Q: How does a nanobody grip a mostly helical surface where greasy side chains lie among charged and polar ones? It has to cover the former without stripping the latter of water and leaving them unpaired. The target is a DUF4296 domain-containing protein.

Target sequence: MVQRLAVLGLAVLIIAGCKKQEQTKFTPPPDGKVTKELADKYIKAAKALELAIVRHQTYIRDFMRRFKIDSLSQLQDTAFIREHPEVMDAWQRLQRRWKEAEQDAYRRAGLTEDAFNWIGMALTDTINADIREYVQKALTAE

Starting nanobody: QVQLVESGGGLVQVGGSLRLSCVVSGSFSPSLSIGWYRQAPGKRREMVADINPFGFTNYAGSVKGRFTISRDNAKKTSYLQMNNVKPEDTGVYYCRLFRFLDYWGQGTQVTVSS

Here is the predicted structure of the unmutated complex.
């Protein structure tokens, strides 16, 4: 157990320790328009996320094989959870690993999670129809 | 072209149950996240529940323990099981695909009557 304070494991790594963990707040453009710069970052993040998802699916498959789980819905069964704490510990570690991979994809693309989410929503607005088409072509190309 | 069609809405009595379905037509990536949102008259659209490709779920506090989201990628379908419904659950429920481009359905009305 990490003692008091935000000193968790590698405390220097924690939210305050690594400096780079401090997220710059994203302020949406007031006109609601997705610039090409934001679109390019969104594309980079989305492609990184897709690769991360494929990789993490392998970890999920290995987890299910190791613990002889037929369906992930078993992990929402209260009785199963209570009787198999070792399975839930492993599952929680996978959840943290995924969260880290997701955040890394945003960060490497130069986005915060808030910025990525805002761009995705903004691309559904008709004022962004042309830039949405640009993004769509990039995400469906090789 | 991706289209989302919600179904299963209607009238339901307080304390009752209702199951919403969202069927995706066209290209569907199992790497997308699926969400359910709702909008009551005069209010902003709000998140109700979402589920990512790995089955990790999030719920709005107002629905935790009463609603359950699920997905069936083989059927390109998401379900929202609504149990023990309350009057404040009344609204138009929308399905959303997101993470790599957002897509929204047209919505299905849920009305909770006393």
């Amino acid at each position: 157990m990490v003692q008091r304070l935000a000193v968790l494991g590698l405390a220097v790594l924690i939210i305050a320790g690594c400096k780079k963990q401090e997220q710059t707040k994203f302020t949406p453009p007031p006109d609601g328009k997705v610039t090409k710069e934001l679109a390019d970052k969104y594309i980079k993040a989305a492609k990184a996320l897709e690769l991360a998802i494929v990789r993490h699916q392998t970890y999920i498959r290995d987890f299910m094989r190791r613990f002889k789980i037929d369906s992930l819905s078993q992990l929402q069964d209260t009785a199963f959870i209570r009787e198999h704490p070792e399975v839930m510990d492993a599952w929680q570690r996978l959840q943290r690993r995924w969260k880290e991979a997701e955040q890394d994809a945003y960060r490497r693309a130069g986005l915060t999670e808030d910025a990525f989410n805002w761009i995705g929503m903004a691309l559904t607005d008709t004022i962004n129809a042309d830039i949405r088409e640009y993004v769509q072509k990039a995400l469906t190309a090789e | 072209q991706v289209q989302l069609v919600e179904s299963g809405g209607g009238l339901v009595q307080v304390g009752g149950s209702l199951r919403l379905s969202c069927v995706v037509s066209g290209s569907f990536s199992p790497s997308l996240s699926i969400g359910w949102y709702r909008q009551a008259p005069g209010k902003r659209r709000e998140m109700v529940a979402d589920i990512n490709p790995f089955g990790f779920t999030n719920y709005a506090g107002s629905v935790k323990g009463r609603f359950t989201i699920s997905r069936d990628n083989a059927k390109k379908t998401s379900y929202l099981q609504m149990n023990n419904v309350k009057p404040e659950d009344t609204g138009v429920y929308y399905c959303r695909l997101f993470r790599f481009l957002d897509y929204w359905g047209q919505g299905t009305q849920v009305t909770v009557s006393s």

A: At the start, binder F54 and F56 in CDR2 lie against target W98 and its neighbours, while CDR3 supplies both polar and nonpolar contacts. Numbering is sequential along each chain and follows no antibody scheme. All structures and changes in binding here are computed, not measured.

Q: What does R99S do?

A: Binder R99, in CDR3, forms a salt bridge with target E102 and a hydrogen bond to target N117. With serine, predicted affinity is much lower, so the starting design remains the reference, the best so far on which each candidate is built. The candidate has no reliable placement; serine is probably too short to reach those partners.

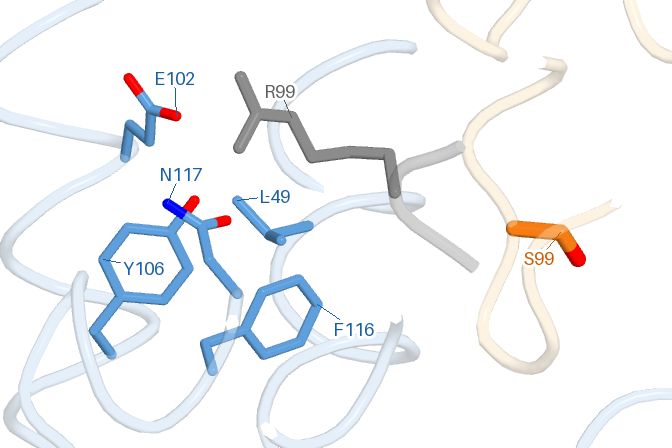
R99S laid onto the reference pose near target E102 and N117, with the old side chain gray, the new one orange and target residues blue. Here and below, any dashes link polar atoms that lie close in one sampled model; the description keeps to bonds found in a majority of the models.

Q: And S33T/F98W?

A: Neither S33 in CDR1 nor F98 in CDR3 touches the target steadily. Predicted affinity is lower, and the pair is dropped. The binding position becomes uncertain, and the contacts do not explain why.

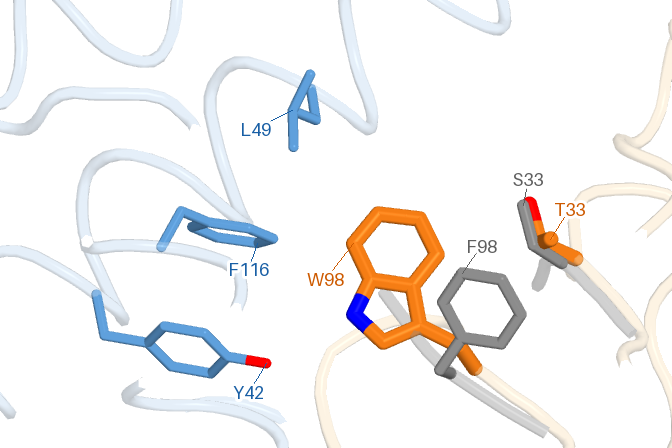
S33T/F98W with target Y42, L49 and F116.

Q: What about S31V/R99P?

A: S31 in CDR1 rests against target I53, and R99 holds target E102 and N117. This candidate has far lower predicted affinity and no dependable pose. Losing arginine's polar links is a plausible cause, as with serine, though valine's share is unknown.

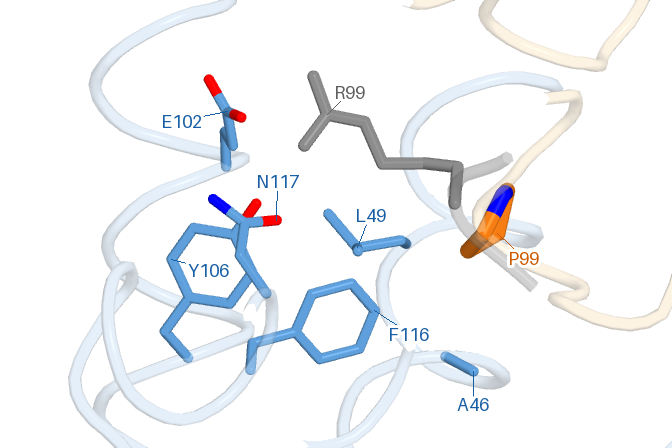
R99P with target E102, Y106 and N117.

Q: How does G55S/R96N/L101V fare?

A: G55 in CDR2 has no steady partner. In CDR3, R96 touches target M121, while L101 lies against target R132 and Q136 and makes a backbone hydrogen bond to target Y42. Predicted affinity is much lower, with no clear binding position. The shorter CDR3 side chains may leave gaps, but no mutation is isolated.

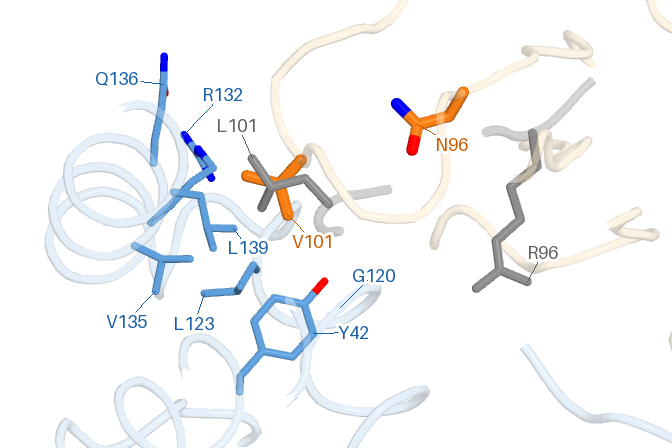
R96N/L101V with target Y42, R132 and Q136.

Q: What happens with F56K/F100N/L101W/D102E?

A: F56 touches target W91, Q95 and W98, and F100 touches target A46, L49, E50 and I53. Next to L101, D102 meets target G120 and hydrogen-bonds with target M121 and R132. Predicted affinity comes out far lower, and the complex is poorly defined. Trading aromatic rings for polar groups probably sacrifices hydrophobic burial.

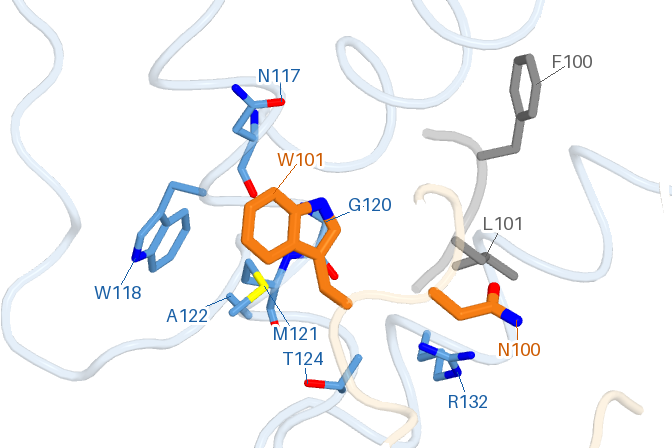
F100N/L101W laid onto the reference pose near target G120, M121 and R132.

Q: And F56M/L101W/Y103Q?

A: F56 sits by the target tryptophans and L101 by target R132 and Q136, which Y103 in CDR3 only grazes. Again predicted affinity is much lower, without a trustworthy pose. Tryptophan may be too bulky at 101, although the other mutations could contribute.

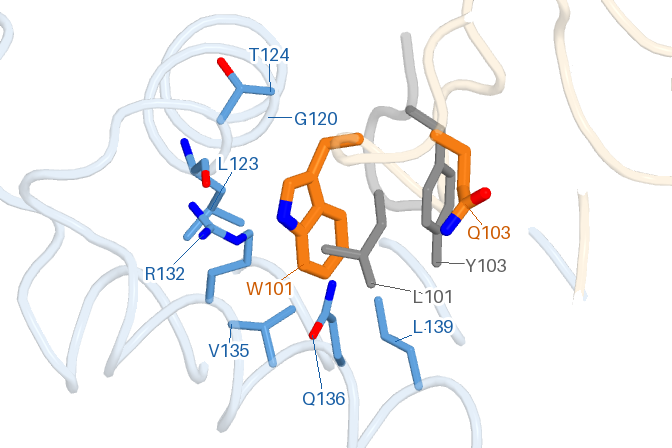
L101W/Y103Q with target L123, R132 and Q136.

Q: What does S31M/F56V give?

A: S31 touches target I53, and F56 spans target W91, Q95 and W98. The result is much lower predicted affinity and an uncertain placement. Methionine might crowd the helix, or valine might fall short of the tryptophans.

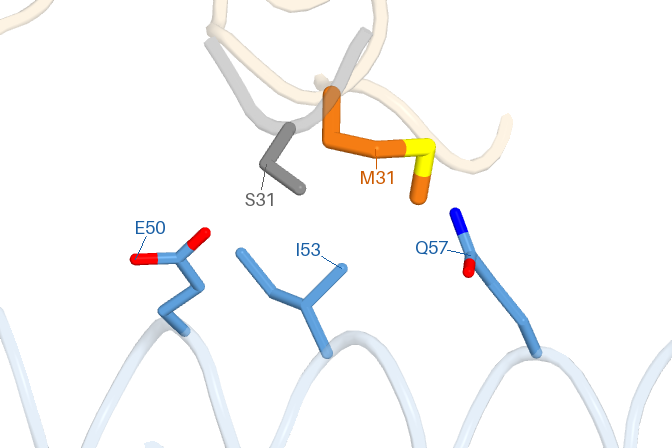
S31M laid onto the reference pose near target E50, I53 and Q57.

Q: How about S31A/N52D?

A: S31 lies on target I53, while N52 in CDR2 just brushes target W98. Predicted affinity is higher, and this becomes the reference. A31 touches target E50 and I53, and D52 grazes target V7. The pose shifts, bringing F54 to target I60, F56 to target L72, and the F100 backbone into a hydrogen bond with target Y42. Better hydrophobic seating may explain the gain, which belongs to the pair.

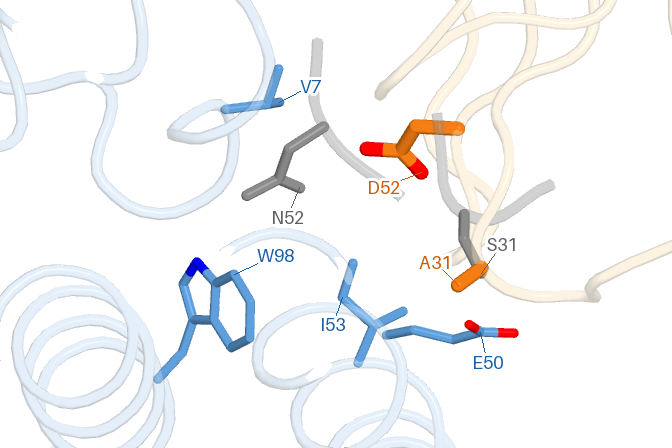
S31A/N52D with target V7, E50, I53 and W98.

Q: What follows from A31G/R99T?

A: A31 touches target E50 and I53, and in the shifted pose R99 also lies against I53. Predicted affinity is far lower, with no settled placement. Both mutations shorten side chains, which could uncover that isoleucine.

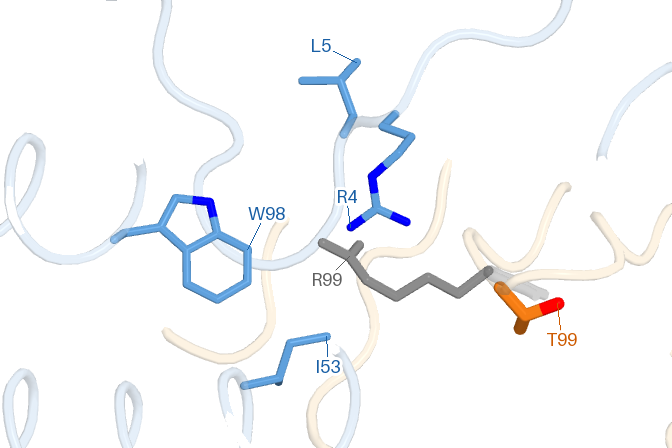
R99T with target R4, L5, I53 and W98.

Q: And S29T/A31F/F98R/R99M?

A: S29 in CDR1 hydrogen-bonds to target E50, A31 and R99 meet target I53, and F98 has no steady partner. Much lower predicted affinity results, and the new contacts cannot be assigned. Phenylalanine may not fit where alanine sits, but that is one possibility among several.

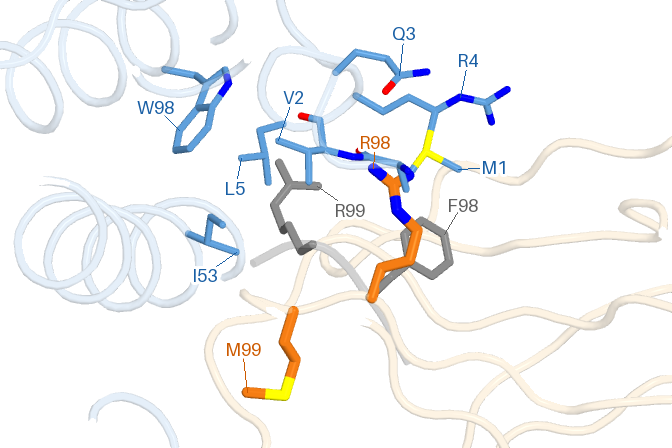
F98R/R99M laid onto the reference pose near target R4, L5 and I53.

Q: What about P53Q/R96N/L101Y?

A: P53 in CDR2 touches target I53, and its backbone hydrogen-bonds to target Q57. R96 now lacks a steady contact, while L101 nestles among target R132, V135, Q136 and L139. Predicted affinity is much lower and the pose unreliable. Losing proline's rigidity or crowding the leucine site could each be responsible.

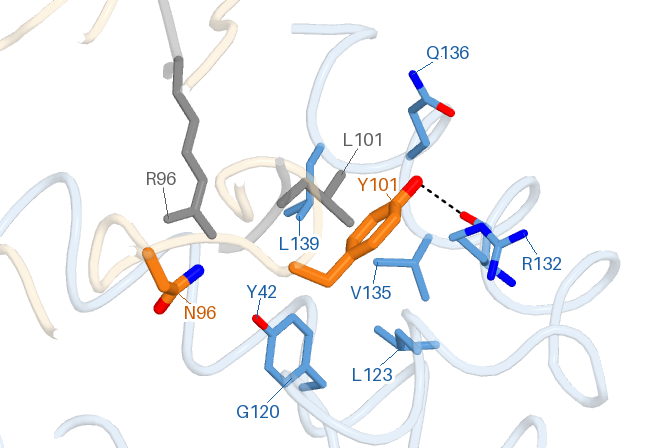
R96N/L101Y with target R132, V135, Q136 and L139.

Q: What does F98W do alone?

A: Binder F98 has no lasting target contact. Predicted affinity is higher with tryptophan, which joins the reference. It has no steady partner either, but elsewhere binder S27, F100 and D102 pick up target T140, E50 and T124, respectively. The effect may be indirect, through loop shape. The earlier loss with F98W involves both S33T and a different reference, so it does not isolate the tryptophan.

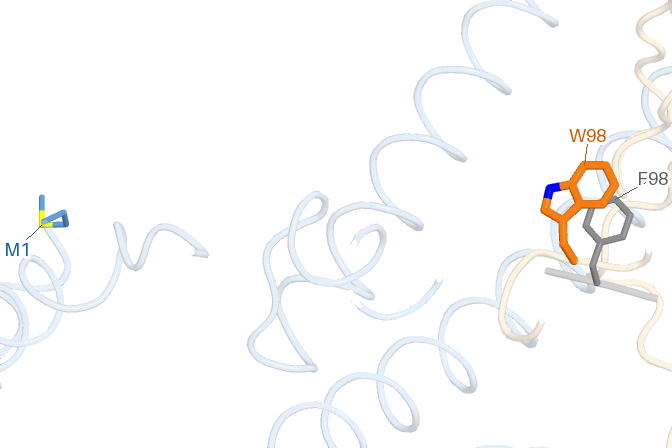
F98W with target M1.

Q: And F56I?

A: F56 now lies against target L72 and W91. Predicted affinity is essentially unchanged, and the reference keeps phenylalanine. Isoleucine retains target L72 but loses W91, suggesting that a sizeable aliphatic group can stand in for the ring in this pose.

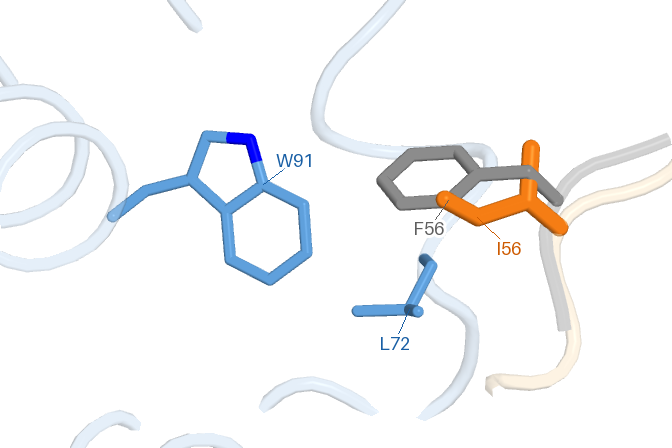
F56I with target L72 and W91.

Q: How does A31V/L32Y/D102A fare?

A: A31 touches target E50 and I53, its neighbour L32 has no steady partner, and D102 touches target T124. The candidate has higher predicted affinity and becomes the reference. V31 keeps alanine's partners, Y32 makes no steady contact, and the A102 backbone hydrogen-bonds to target R132.

As the pose shifts, R99 gains a salt bridge to target E50 and a hydrogen bond to the target L139 backbone, and F100 settles against target Y42. These gains may outweigh S27 leaving target T140 and L101 leaving target L139, though no single mutation can take credit.

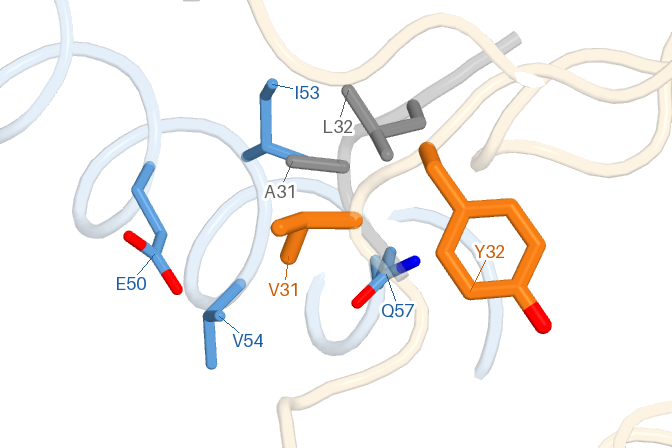
A31V/L32Y with target E50, I53, V54 and Q57.

Q: What happens with P53L/W98R/R99M?

A: P53 meets target I53 and Q57, binder W98 skims target Y42, and R99 links target E50 and L139. Predicted affinity is far lower, with no convincing placement. Methionine cannot reproduce arginine's polar bonds, and the other mutations may reshape their loops.

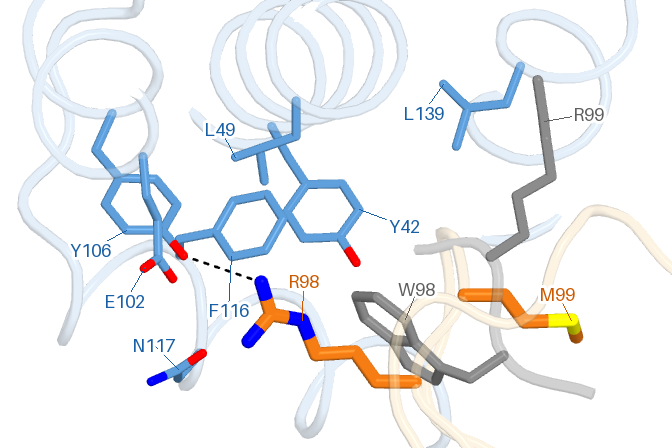
W98R/R99M with target Y42, E102 and L139.

Q: And F28I/S33T/R99P/A102D?

A: F28 and S33 in CDR1 lack steady contacts, R99 bonds to target E50 and L139, and the A102 backbone bonds to target R132. Predicted affinity is lower, so the reference stands. I28 and T33 find no partners, P99 touches target R4 and L5 with a backbone hydrogen bond to target Y42, and D102 returns to target T124. Among other rearrangements, F100 trades target Y42 for I53, and L101 trades target L123 for L139. The new contacts apparently fail to repay the lost polar bonds.

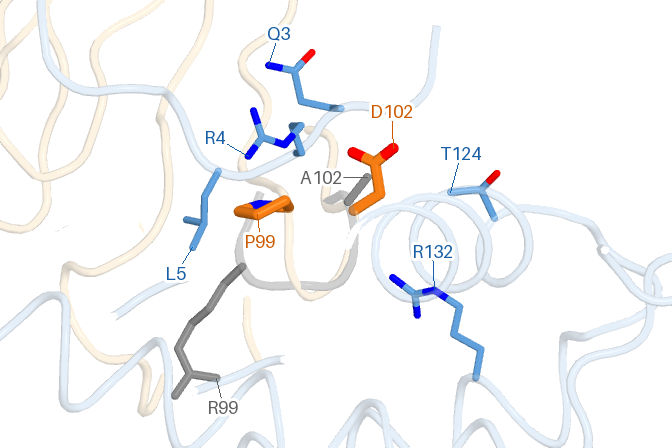
R99P/A102D, with the reference laid onto the new pose, near target R4, L5, T124 and R132.

Q: What does F56Y/L101V give?

A: F56 touches target L72 and W91, and L101 touches target L123, R132, V135 and Q136. Predicted affinity ends up much lower. Tyrosine keeps the same partners, but valine misses target L123, the pose shifts, and A102 loses its bond to target R132. Valine's shorter reach is the likelier cause, although a cost from tyrosine's hydroxyl cannot be excluded.

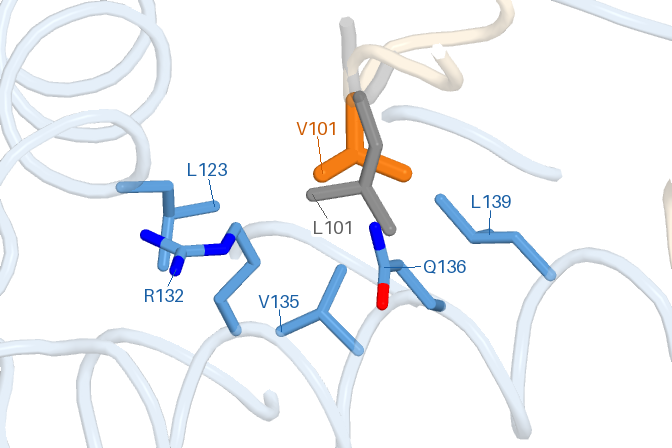
L101V with target L123, R132, V135 and Q136.

Q: How about P30S/S33T/T57I/R99Y?

A: The P30 backbone in CDR1 hydrogen-bonds to target Q57, S33 and CDR2's T57 have no steady contacts, and R99 bonds to target E50 and L139. Predicted affinity is higher, making this the reference. S30 only brushes target Q57, while T33 and I57 have no lasting partners. Y99 hydrogen-bonds to target E50 and lies against both it and target L139. Tyrosine may suit this mixed spot by offering a hydroxyl to the acid and a ring to the leucine, but its effect is not isolated.

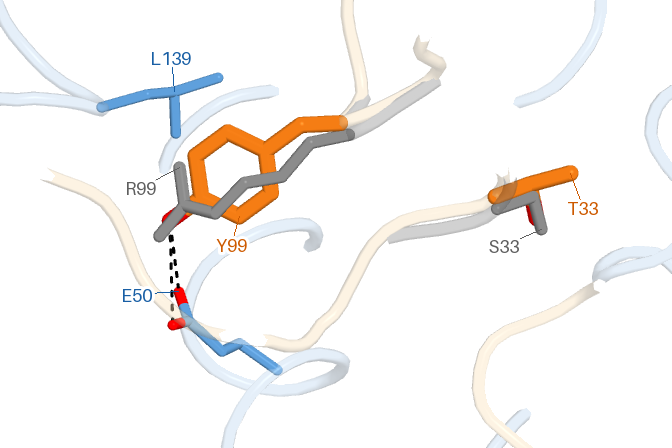
S33T/R99Y with target E50 and L139.

Q: Which design is best overall?

A: That one, carrying P30S/S31V/L32Y/S33T/N52D/T57I/F98W/R99Y/D102A. Its predicted affinity is much higher than the starting design's, and its interface is modelled with confidence.

Final sequence: QVQLVESGGGLVQVGGSLRLSCVVSGSFSSVYTIGWYRQAPGKRREMVADIDPFGFINYAGSVKGRFTISRDNAKKTSYLQMNNVKPEDTGVYYCRLWYFLAYWGQGTQVTVSS

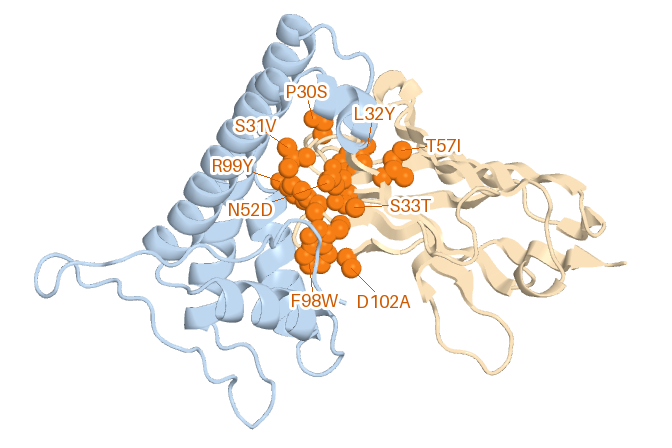
The whole final complex, with the target pale blue, the binder pale orange and side chains that differ from the start as orange spheres.

Q: So what does this target want from a binder?

A: The predictions favor a broad hydrophobic footprint. Binder F54 covers target I53, H56, Q57, I60 and W98, and binder F100 covers target Y42, A46, L49, E50 and F116. Target I53 also takes binder P53 and a small nonpolar residue at 31, while phenylalanine or isoleucine at 56 serves target L72. Leucine is favored at 101, reaching target L123 and V135; every candidate replacing it has much lower predicted affinity, though always alongside other mutations.

They also favor satisfied polar groups: binder S29 and Y99 hydrogen-bond to target E50, and the backbone at 100 and 102 bonds to target Y42 and R132. Position 99 seems to prefer a long side chain with a hydrogen-bond donor, such as arginine or tyrosine. With the caution that most mutations come in groups, the predictions argue against short or nonpolar residues at 99, bulk at 31, a polar residue at 100, and either valine or an aromatic ring at 101.